# Reading an antibody interface with SH3 domain-binding glutamic acid-rich-like protein

The target, SH3 domain-binding glutamic acid-rich-like protein from birds (Neognathae): MVIRVFVASSSGSVAIKKRQQDVVRFLEANRIEFEEVDITMSEEKRQWMYKNIPEDRQPAQGNPLPPQIFSDDRYCGDYDGFFESKESNTVFSFLGLKPTLTSKESEP

The starting antibody Fv: VH: QVQLVQSGAEVKKPGASVKVSCKAFGYTFTSHDMHWVRQAPGQGLEWVGWIIIIINITRYAQKFQGRVTMTRDTSISTAYMELSRLRSDDTAVYYCARIRSPDSDALDSWGQGTMVTVSS VL: DIQMTQSPSSVSASVGDRVTIACQASQYISSFLNWYQQRPGKAPQLLIYKASTLHSGVPSRFSGSGSGTDFTLTINSLQPEDFATYYCQQEWGLSFTFGGGTKLEIK

The predicted pose of the binder on its target:
């Protein structure tokens, strides 16, 4: 099982870059194994990301904004979902990981 | 010099559509995302939406969803905003503005504005 | 969406005065707050970004402060060319909302 974080590394937006960094740095600090998938120059990776977000979680208009988080091919959520899982201490459940064992080992 | 040059003023009837262009000069077009902001006569600034130029991803203010489309043509360094099903309260000056990047999303260069008048 | 509230909506002042304009966010936005100046008949221009950093070419009589939800733009020693409308804007959310504006008029 691999956590995949879809990012746009060449986005000019600070708002997008900050959100991407918040996710990546959290996973690193908690020693959660993950892969960054850069969609900037790959139409194939962008289309895979769009296609694999469930229809009822797609934005009302336009394409989903990075970061987008998957566990293998299963959609976990976007930044807002990730942030809320941190605030409610349910991040491991959000990622599909065993939350009790691993979450007690994480330190900021 | 960074410059954003917009298309000319438009007069439209209710129910029509308008497409405003914004041609960029003096910088790498794909390195700076573009915002659209409007201002009705005598009113404040209202954010319409944003396009991430390099990956062609858009986000719109909720009140414009379903009526606005933002596109770009990187071969001519031009961004576009199309607003459909026009009504009289869409009468405004429409601005394109690019983000400062890389350290802020502040809008550091603005087009001259395009007046769109919607009247019967 | 994050709502931005500016006060006052207008202010009258004399050349040489110190003027302070307030902006309040409906939620925490750290220092992700920008200020713009719009002179009559002109496009807006960036004054300050990241709450307190002056944009290139902006006179040092302009300063910004604040963090969290409460922000202030200060103009020291008001000049005739500062007669304009001032807007704050947040870049914390992805909807980039503006404040309602503060019109600065010369007495």
């Amino acid at each position: 099982m691999v956590i995949r974080v879809f990012v746009a590394s060449s986005s000019g937006s600070v708002a997008i870059k900050k959100r991407q960094q918040d996710v990546v740095r959290f996973l690193e600090a908690n020693r959660i194994e993950f892969e960054e998938v850069d969609i900037t120059m790959s139409e194939e990776k962008r289309q895979w990301m769009y296609k694999n977000i469930p229809e009822d979680r797609q934005p009302a208009q336009g394409n989903p904004l990075p970061p987008q988080i998957f566990s293998d091919d299963r959609y976990c959520g976007d930044y807002d979902g990730f942030f809320e899982s941190k605030e409610s201490n349910t991040v491991f459940s959000f990622l599909g990981l065993k939350p009790t064992l691993t979450s007690k080992e994480s330190e900021p | 010099q960074v410059q954003l040059v917009q298309s000319g003023a438009e007069v439209k009837k209710p129910g029509a559509s308008v497409k405003v262009s914004c041609k960029a000069f003096g910088y790498t077009f794909t390195s700076h995302d573009m915002h659209w902001v409007r201002q009705a006569p005598g009113q404040g600034l209202e954010w319409v939406g944003w396009i991430i130029i390099i990956i062609n991803i858009t986000r719109y203010a909720q009140k414009f969803q379903g009526r606005v489309t933002m596109t770009r043509d990187t071969s001519i360094s031009t961004a576009y905003m199309e607003l459909s099903r026009l009504r009289s309260d869409d009468t405004a000056v429409y601005y394109c503005a690019r983000i400062r990047s890389p350290d802020s999303d502040a809008l550091d260069s603005w087009g001259q504005g395009t007046m769109v008048t919607v009247s019967s | 969406d994050i709502q931005m509230t500016q006060s006052p909506s207008s202010v009258s002042a004399s050349v040489g005065d110190r003027v302070t304009i307030a902006c309040q966010a409906s939620q925490y936005i750290s220092s992700f707050l920008n200020w713009y100046q719009q002179r009559p008949g002109k496009a807006p221009q960036l004054l300050i970004y990241k709450a307190s950093t002056l944009h290139s070419g902006v006179p040092s009589r302009f300063s910004g402060s604040g963090s969290g939800t409460d922000f202030t733009l200060t103009i020291n020693s008001l000049q005739p060319e500062d007669f304009a409308t001032y807007y704050c804007q947040q870049e914390w959310g992805l909807s980039f909302t503006f404040g309602g504006g503060t019109k600065l008029e010369i007495k």

The site includes the target's S10–S13 loop, the V14–R19 helical stretch, a patch around I39, T40, R46 and Y50, and the Q61–P66 loop. Antibody residues carry VH or VL, unprefixed residues are the target's, and numbering is sequential along each chain. Each mutant is compared with its parent, the best design so far. All structures and outcomes here are computed predictions, with no laboratory measurement behind them.

## CDR-H2 and CDR-H3

Does VH I54V + VH D105T disrupt association with the target? VH I54 rests on T40, while VH D105 hydrogen-bonds to S13 and the backbone of V14 and A15.

Result: No, predicted association improves greatly, and this mutant becomes the parent. VH V54 only grazes S10 and R46, and VH T105 sits against G12. VH D33 shifts its hydrogen bond from the backbone of S13 to that of G12, while VH I55 trades T40 for I39 and Y50. The antibody seems to settle differently, though neither mutation can be credited alone.

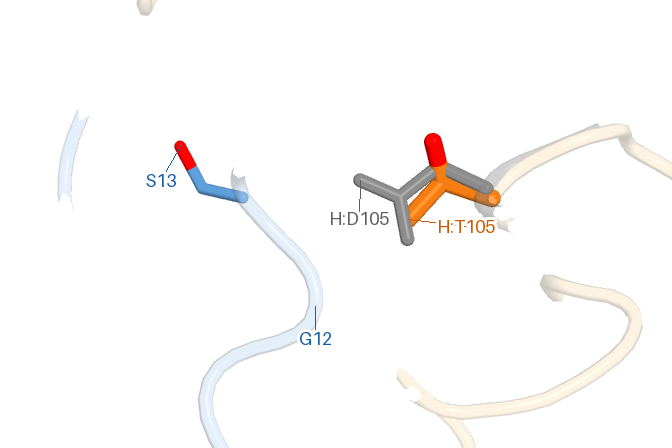
VH D105T near G12 and S13, with the old binder laid onto the new pose, the old side chain gray, the new one orange and target residues blue. Each close-up shows one of several predicted models, with close polar atoms joined by dashes; the text goes by what most predictions agree on, which may be fewer bonds.

What would you expect from VH T105E, which replaces the threonine lying against G12?

Result: Expect much weaker binding. The glutamate touches G12 and S13 and hydrogen-bonds to the backbone of S13 and V14, but VL W92 loses V14. A long, charged side chain may cost more to bury here than its hydrogen bonds repay.

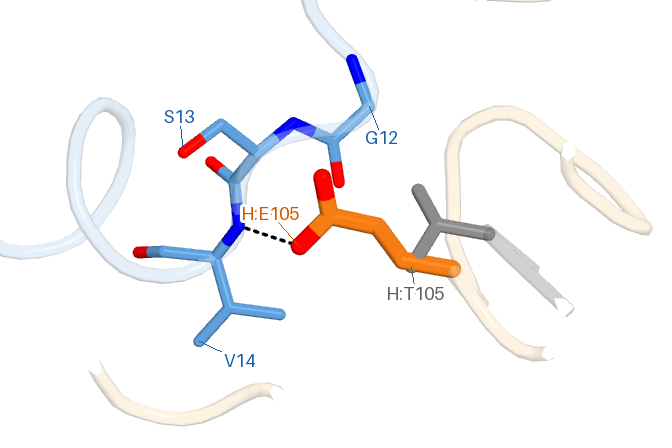
VH T105E beside target G12, S13 and V14.

Can you tell me whether VH N56D + VH T105E compromises binding? The backbone of VH N56 hydrogen-bonds to N63, and VH T105 contacts G12.

Result: Yes, predicted binding is compromised. VH D56 keeps the N63 bond, as a backbone interaction readily can. VH E105 bonds to the S13 backbone, VL W92 again loses V14, and VH R72 approaches the similarly charged R46. The glutamate is the likelier burden, since it does even worse alone.

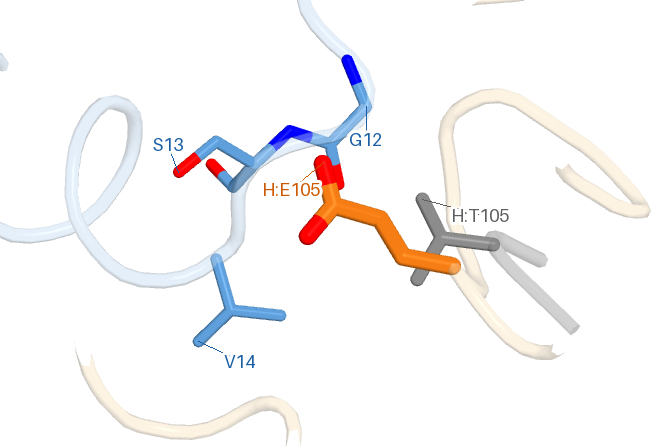
VH T105E with G12, S13 and V14 of the target.

## CDR-L3 and CDR-H2

In short, what is the expected effect of VL G93S, at a glycine that just brushes A15?

Result: It is expected to diminish binding sharply. No reliable bound arrangement emerges, so contacts cannot explain the loss. Perhaps the loop needs glycine's flexibility or lacks room for a side chain.

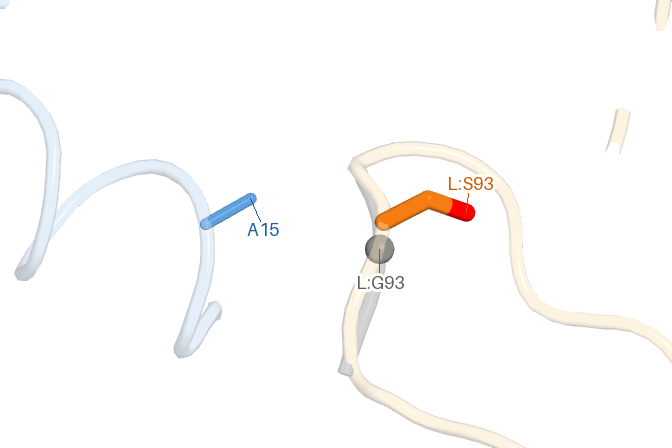
VL G93S next to target A15.

Does VH V54D + VH I55L + VH N56D disrupt association? VH V54 grazes S10 and R46, VH I55 lies against I39 and R46, and the backbones of VH I55 and VH N56 bond to Y50 and N63, respectively.

Result: No, predicted association is about the same, and the parent stays. VH D54 hydrogen-bonds to S10, VH L55 keeps I39 but not R46, and both backbone bonds survive. Small gains and losses may cancel.

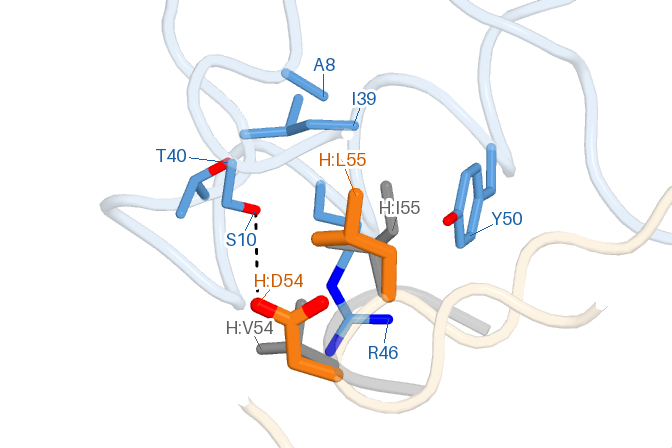
VH I55L + VH V54D among target A8, S10, I39, T40, R46 and Y50.

What would you expect if we applied VH I55Y + VH R59W + VL W92V? VH I55 sits on I39 and R46, VH R59 skims L65, and VL W92 covers V14 and K18.

Result: Expect far weaker binding, with no dependable placement of the antibody. The new aromatic rings may crowd the interface, or valine may leave the helix uncovered; this mutant cannot separate the two.

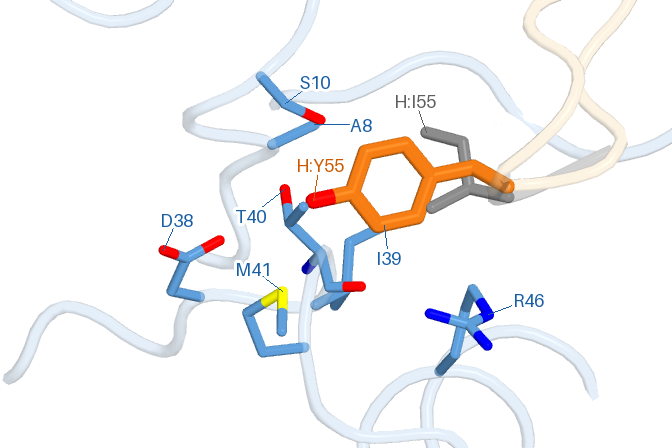
VH I55Y, laid onto the parent's pose, with target A8, S10, D38, I39, T40, M41 and R46.

Would you say VH V54L + VH I55V + VH N56L compromises binding? In the parent, this stretch brushes S10, contacts I39 and R46, and bonds through its backbone to Y50 and N63.

Result: Yes, predicted binding is severely compromised, and the complex is too uncertain to show new contacts. Changing three consecutive side chains could distort the turn that presents those backbone groups.

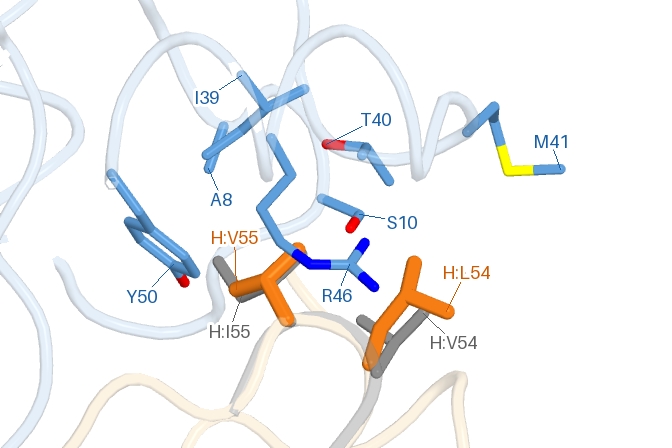
VH I55V + VH V54L near target A8, S10, I39, T40, M41, R46 and Y50.

## The light-chain loops with CDR-H1 and CDR-H2

Briefly, what should VH I55L + VL F32Y + VL S95T do to binding? VH I55 engages I39, R46 and Y50, VL F32 rests on V14, and VL S95 has no consistent target contact.

Result: It is expected to enhance binding, and all three mutations pass into the new parent. Each position keeps its contact pattern. Elsewhere, VH P102 gains a backbone-to-backbone hydrogen bond with G12, VH D33 loses its G12 bond, and VH Y60 and VH G66 release Q61. These contacts do not clearly explain the gain or single out one mutation.

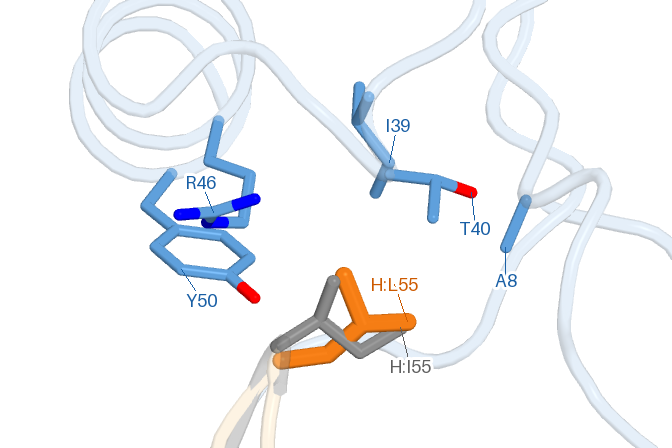
VH I55L amid target A8, I39, T40, R46 and Y50.

Is association disrupted by VH W50M + VL Y32I? These rings lie against I16 and V14, respectively.

Result: Yes, modelled association is badly disrupted. VH M50 makes no lasting contact and VH P102 loses its G12 bond, although VL I32 still reaches V14. Broad rings probably cover these hydrophobic helix residues better, though either mutation could dominate.

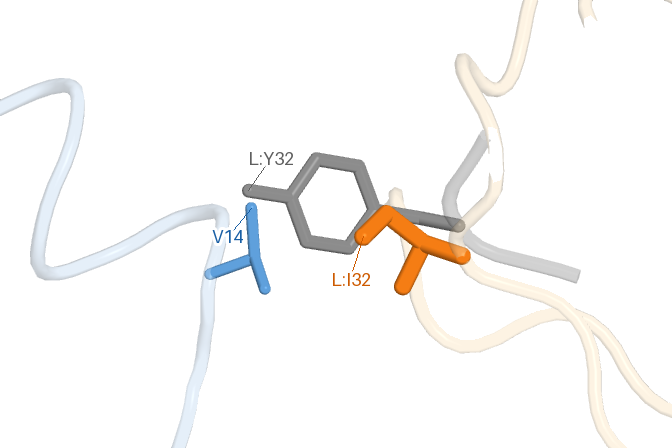
VL Y32I beside target V14.

What would you expect of VH D33P + VH I52V + VL Y32T? VH D33 lightly touches S11, G12 and S13, VH I52 skims S11 and I16, and VL Y32 rests on V14.

Result: Expect much weaker binding. VH P33 no longer reaches S13, VH V52 loses I16, VL T32 loses V14, and VH T105 comes off G12. Together, the replacements probably leave the interface underfilled.

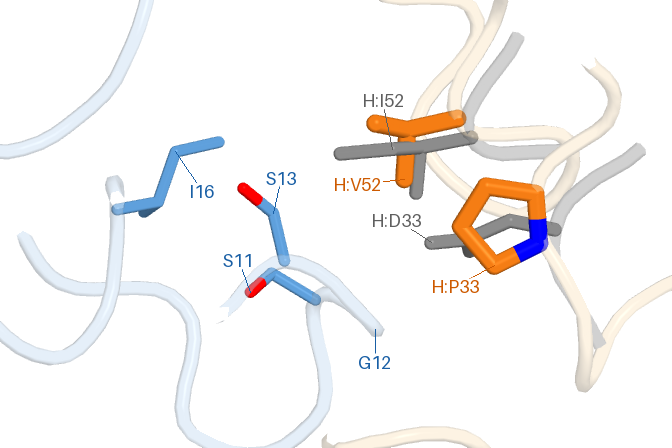
VH D33P + VH I52V with target S11, G12, S13 and I16.

Can you tell whether VH W50L + VH I57W + VL W92D compromises binding? VH W50 contacts I16, VH I57 lies along N63, P64, L65 and P66, and VL W92 leans on K18.

Result: Yes, predicted binding falls steeply, and no trustworthy pose remains. Removing two contacting tryptophans while inserting another at a snug position plausibly spoils the fit.

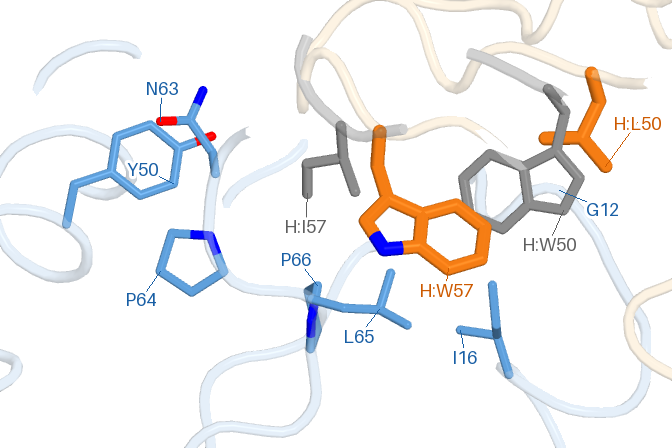
VH I57W + VH W50L among target G12, I16, Y50, N63, P64, L65 and P66.

## CDR-H3 at the G12 loop

What is the expected effect of VH T105G, which removes the side chain touching G12?

Result: It is expected to enhance binding, and this mutant becomes the parent. VH G105 bonds backbone to backbone with G12, as VH P102 now does with S11. VH D33 regains its G12 bond, though VH N56 loses a bond to N63. Glycine probably lets the main chains approach closely, which fits the poorer showing of threonine and of the designs with aspartate or glutamate here.

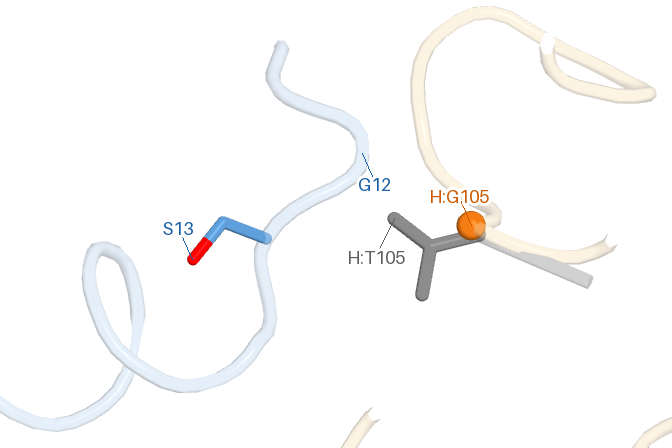
VH T105G next to target G12 and S13.

## Around the helix and the target's loops

Does VH V54I + VL L94N disrupt association? VH V54 now brushes T40 and R46, while VL L94 nestles among A15, R19 and L65.

Result: Yes, predicted association is heavily disrupted, leaving no credible pose. Polar asparagine seems ill suited to the surface that leucine covers, but the restored isoleucine may also contribute.

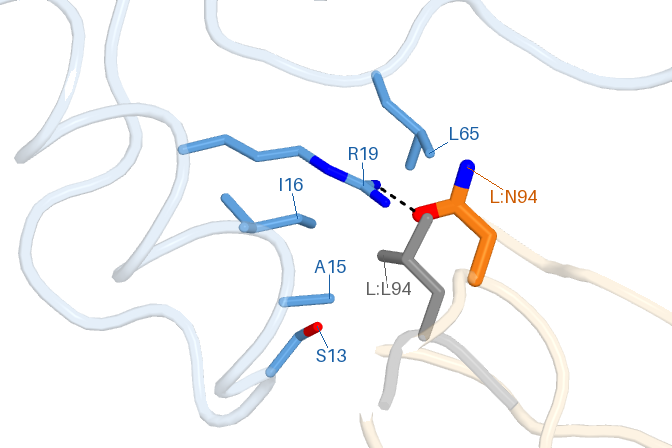
VL L94N among target S13, A15, I16, R19 and L65.

What would you expect from VL W92E? The tryptophan lies against K18 and hydrogen-bonds to it through its own backbone.

Result: Expect weaker binding. VL E92 forms a salt bridge with K18, VL Y32 also reaches K18, and VH N56 regains its N63 bond, but VH D103 loses its backbone bond to K17. The charge pair apparently fails to replace a large ring against lysine's hydrocarbon stem.

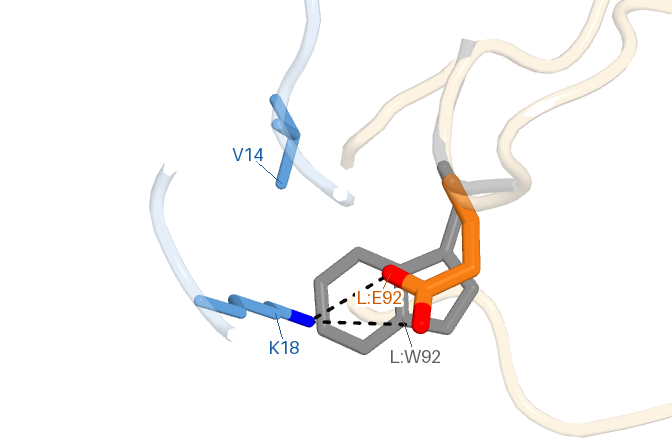
VL W92E beside target V14 and K18.

Would you say VH D33E compromises binding? The aspartate hydrogen-bonds to the G12 backbone.

Result: Yes, predicted binding is compromised. Glutamate keeps that bond and adds one to S11, while VL W92 loses its bond to K18. The local contacts do not explain the decline; the extra length may nudge the antibody out of position.

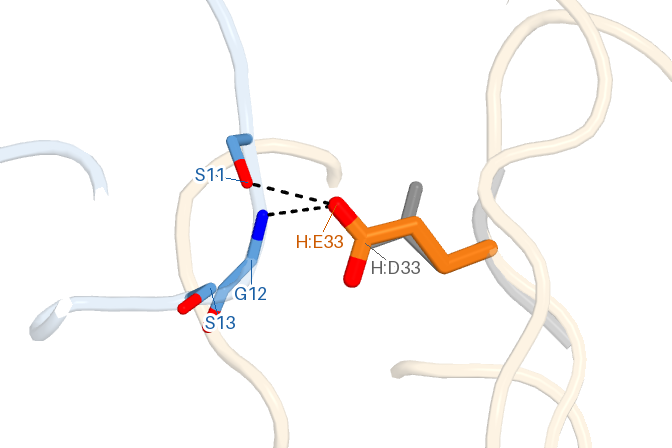
VH D33E with target S11, G12 and S13.

Put briefly, what should VH I57Y do, given that the isoleucine touches N63, P64, L65 and P66?

Result: It is expected to diminish binding greatly. Tyrosine retains only L65, and although VH W50 picks up S13, VL W92 loses its K18 bond. The ring is probably too bulky for this loop, consistent with the earlier mutant carrying tryptophan here.

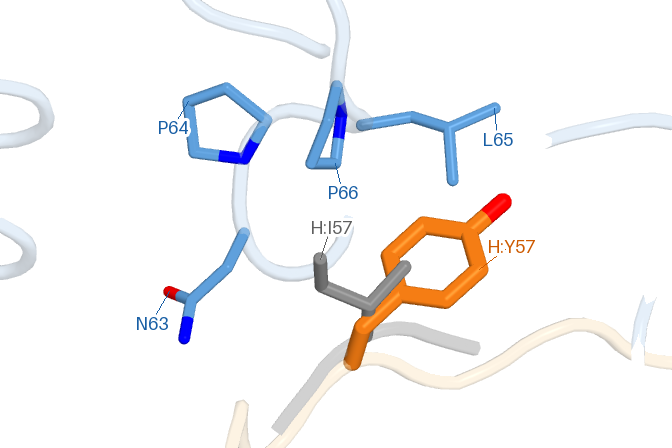
VH I57Y along target N63, P64, L65 and P66.

## The whole interface

The best design, predicted to bind far better than the start, carries VH I54V + VH I55L + VH D105G + VL F32Y + VL S95T: VH: QVQLVQSGAEVKKPGASVKVSCKAFGYTFTSHDMHWVRQAPGQGLEWVGWIIIVLNITRYAQKFQGRVTMTRDTSISTAYMELSRLRSDDTAVYYCARIRSPDSGALDSWGQGTMVTVSS VL: DIQMTQSPSSVSASVGDRVTIACQASQYISSYLNWYQQRPGKAPQLLIYKASTLHSGVPSRFSGSGSGTDFTLTINSLQPEDFATYYCQQEWGLTFTFGGGTKLEIK

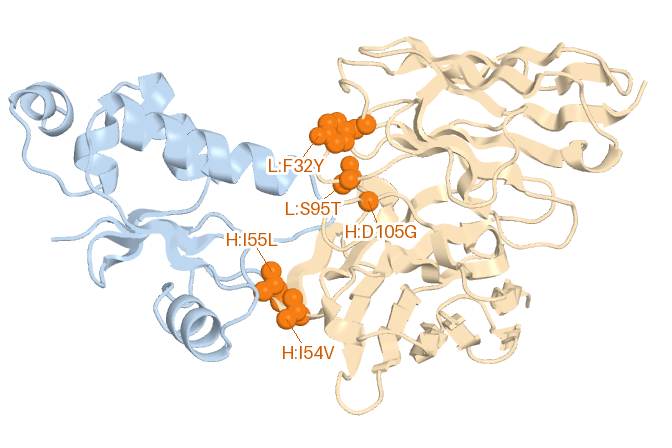
The final complex, with the target pale blue, the binder pale orange and side chains that differ from the start as orange spheres.

What does this target want? In this confidently modelled interface, the predictions favor main-chain pairing with S11 and G12, through VH P102 and glycine at VH 105, supported by the short VH D33. Along the helix they favor rings, with VH W50 on I16, VL Y32 on V14 and VL W92 on K18, plus VL L94 bridging A15, R19 and L65. In CDR-H2 they favor aliphatic side chains, VH L55 against I39 and R46 and VH I57 along N63–P66, while framework VH Y60 and VH T69 hydrogen-bond to Q61.

The single mutations argue against glutamate at VH 33, VH 105 or VL 92, tyrosine at VH 57, and serine in place of VL G93. The other tested preferences rest on combined mutations and are less certain. Overall, the predictions favor a close fit over an added side-chain hydrogen bond or salt bridge.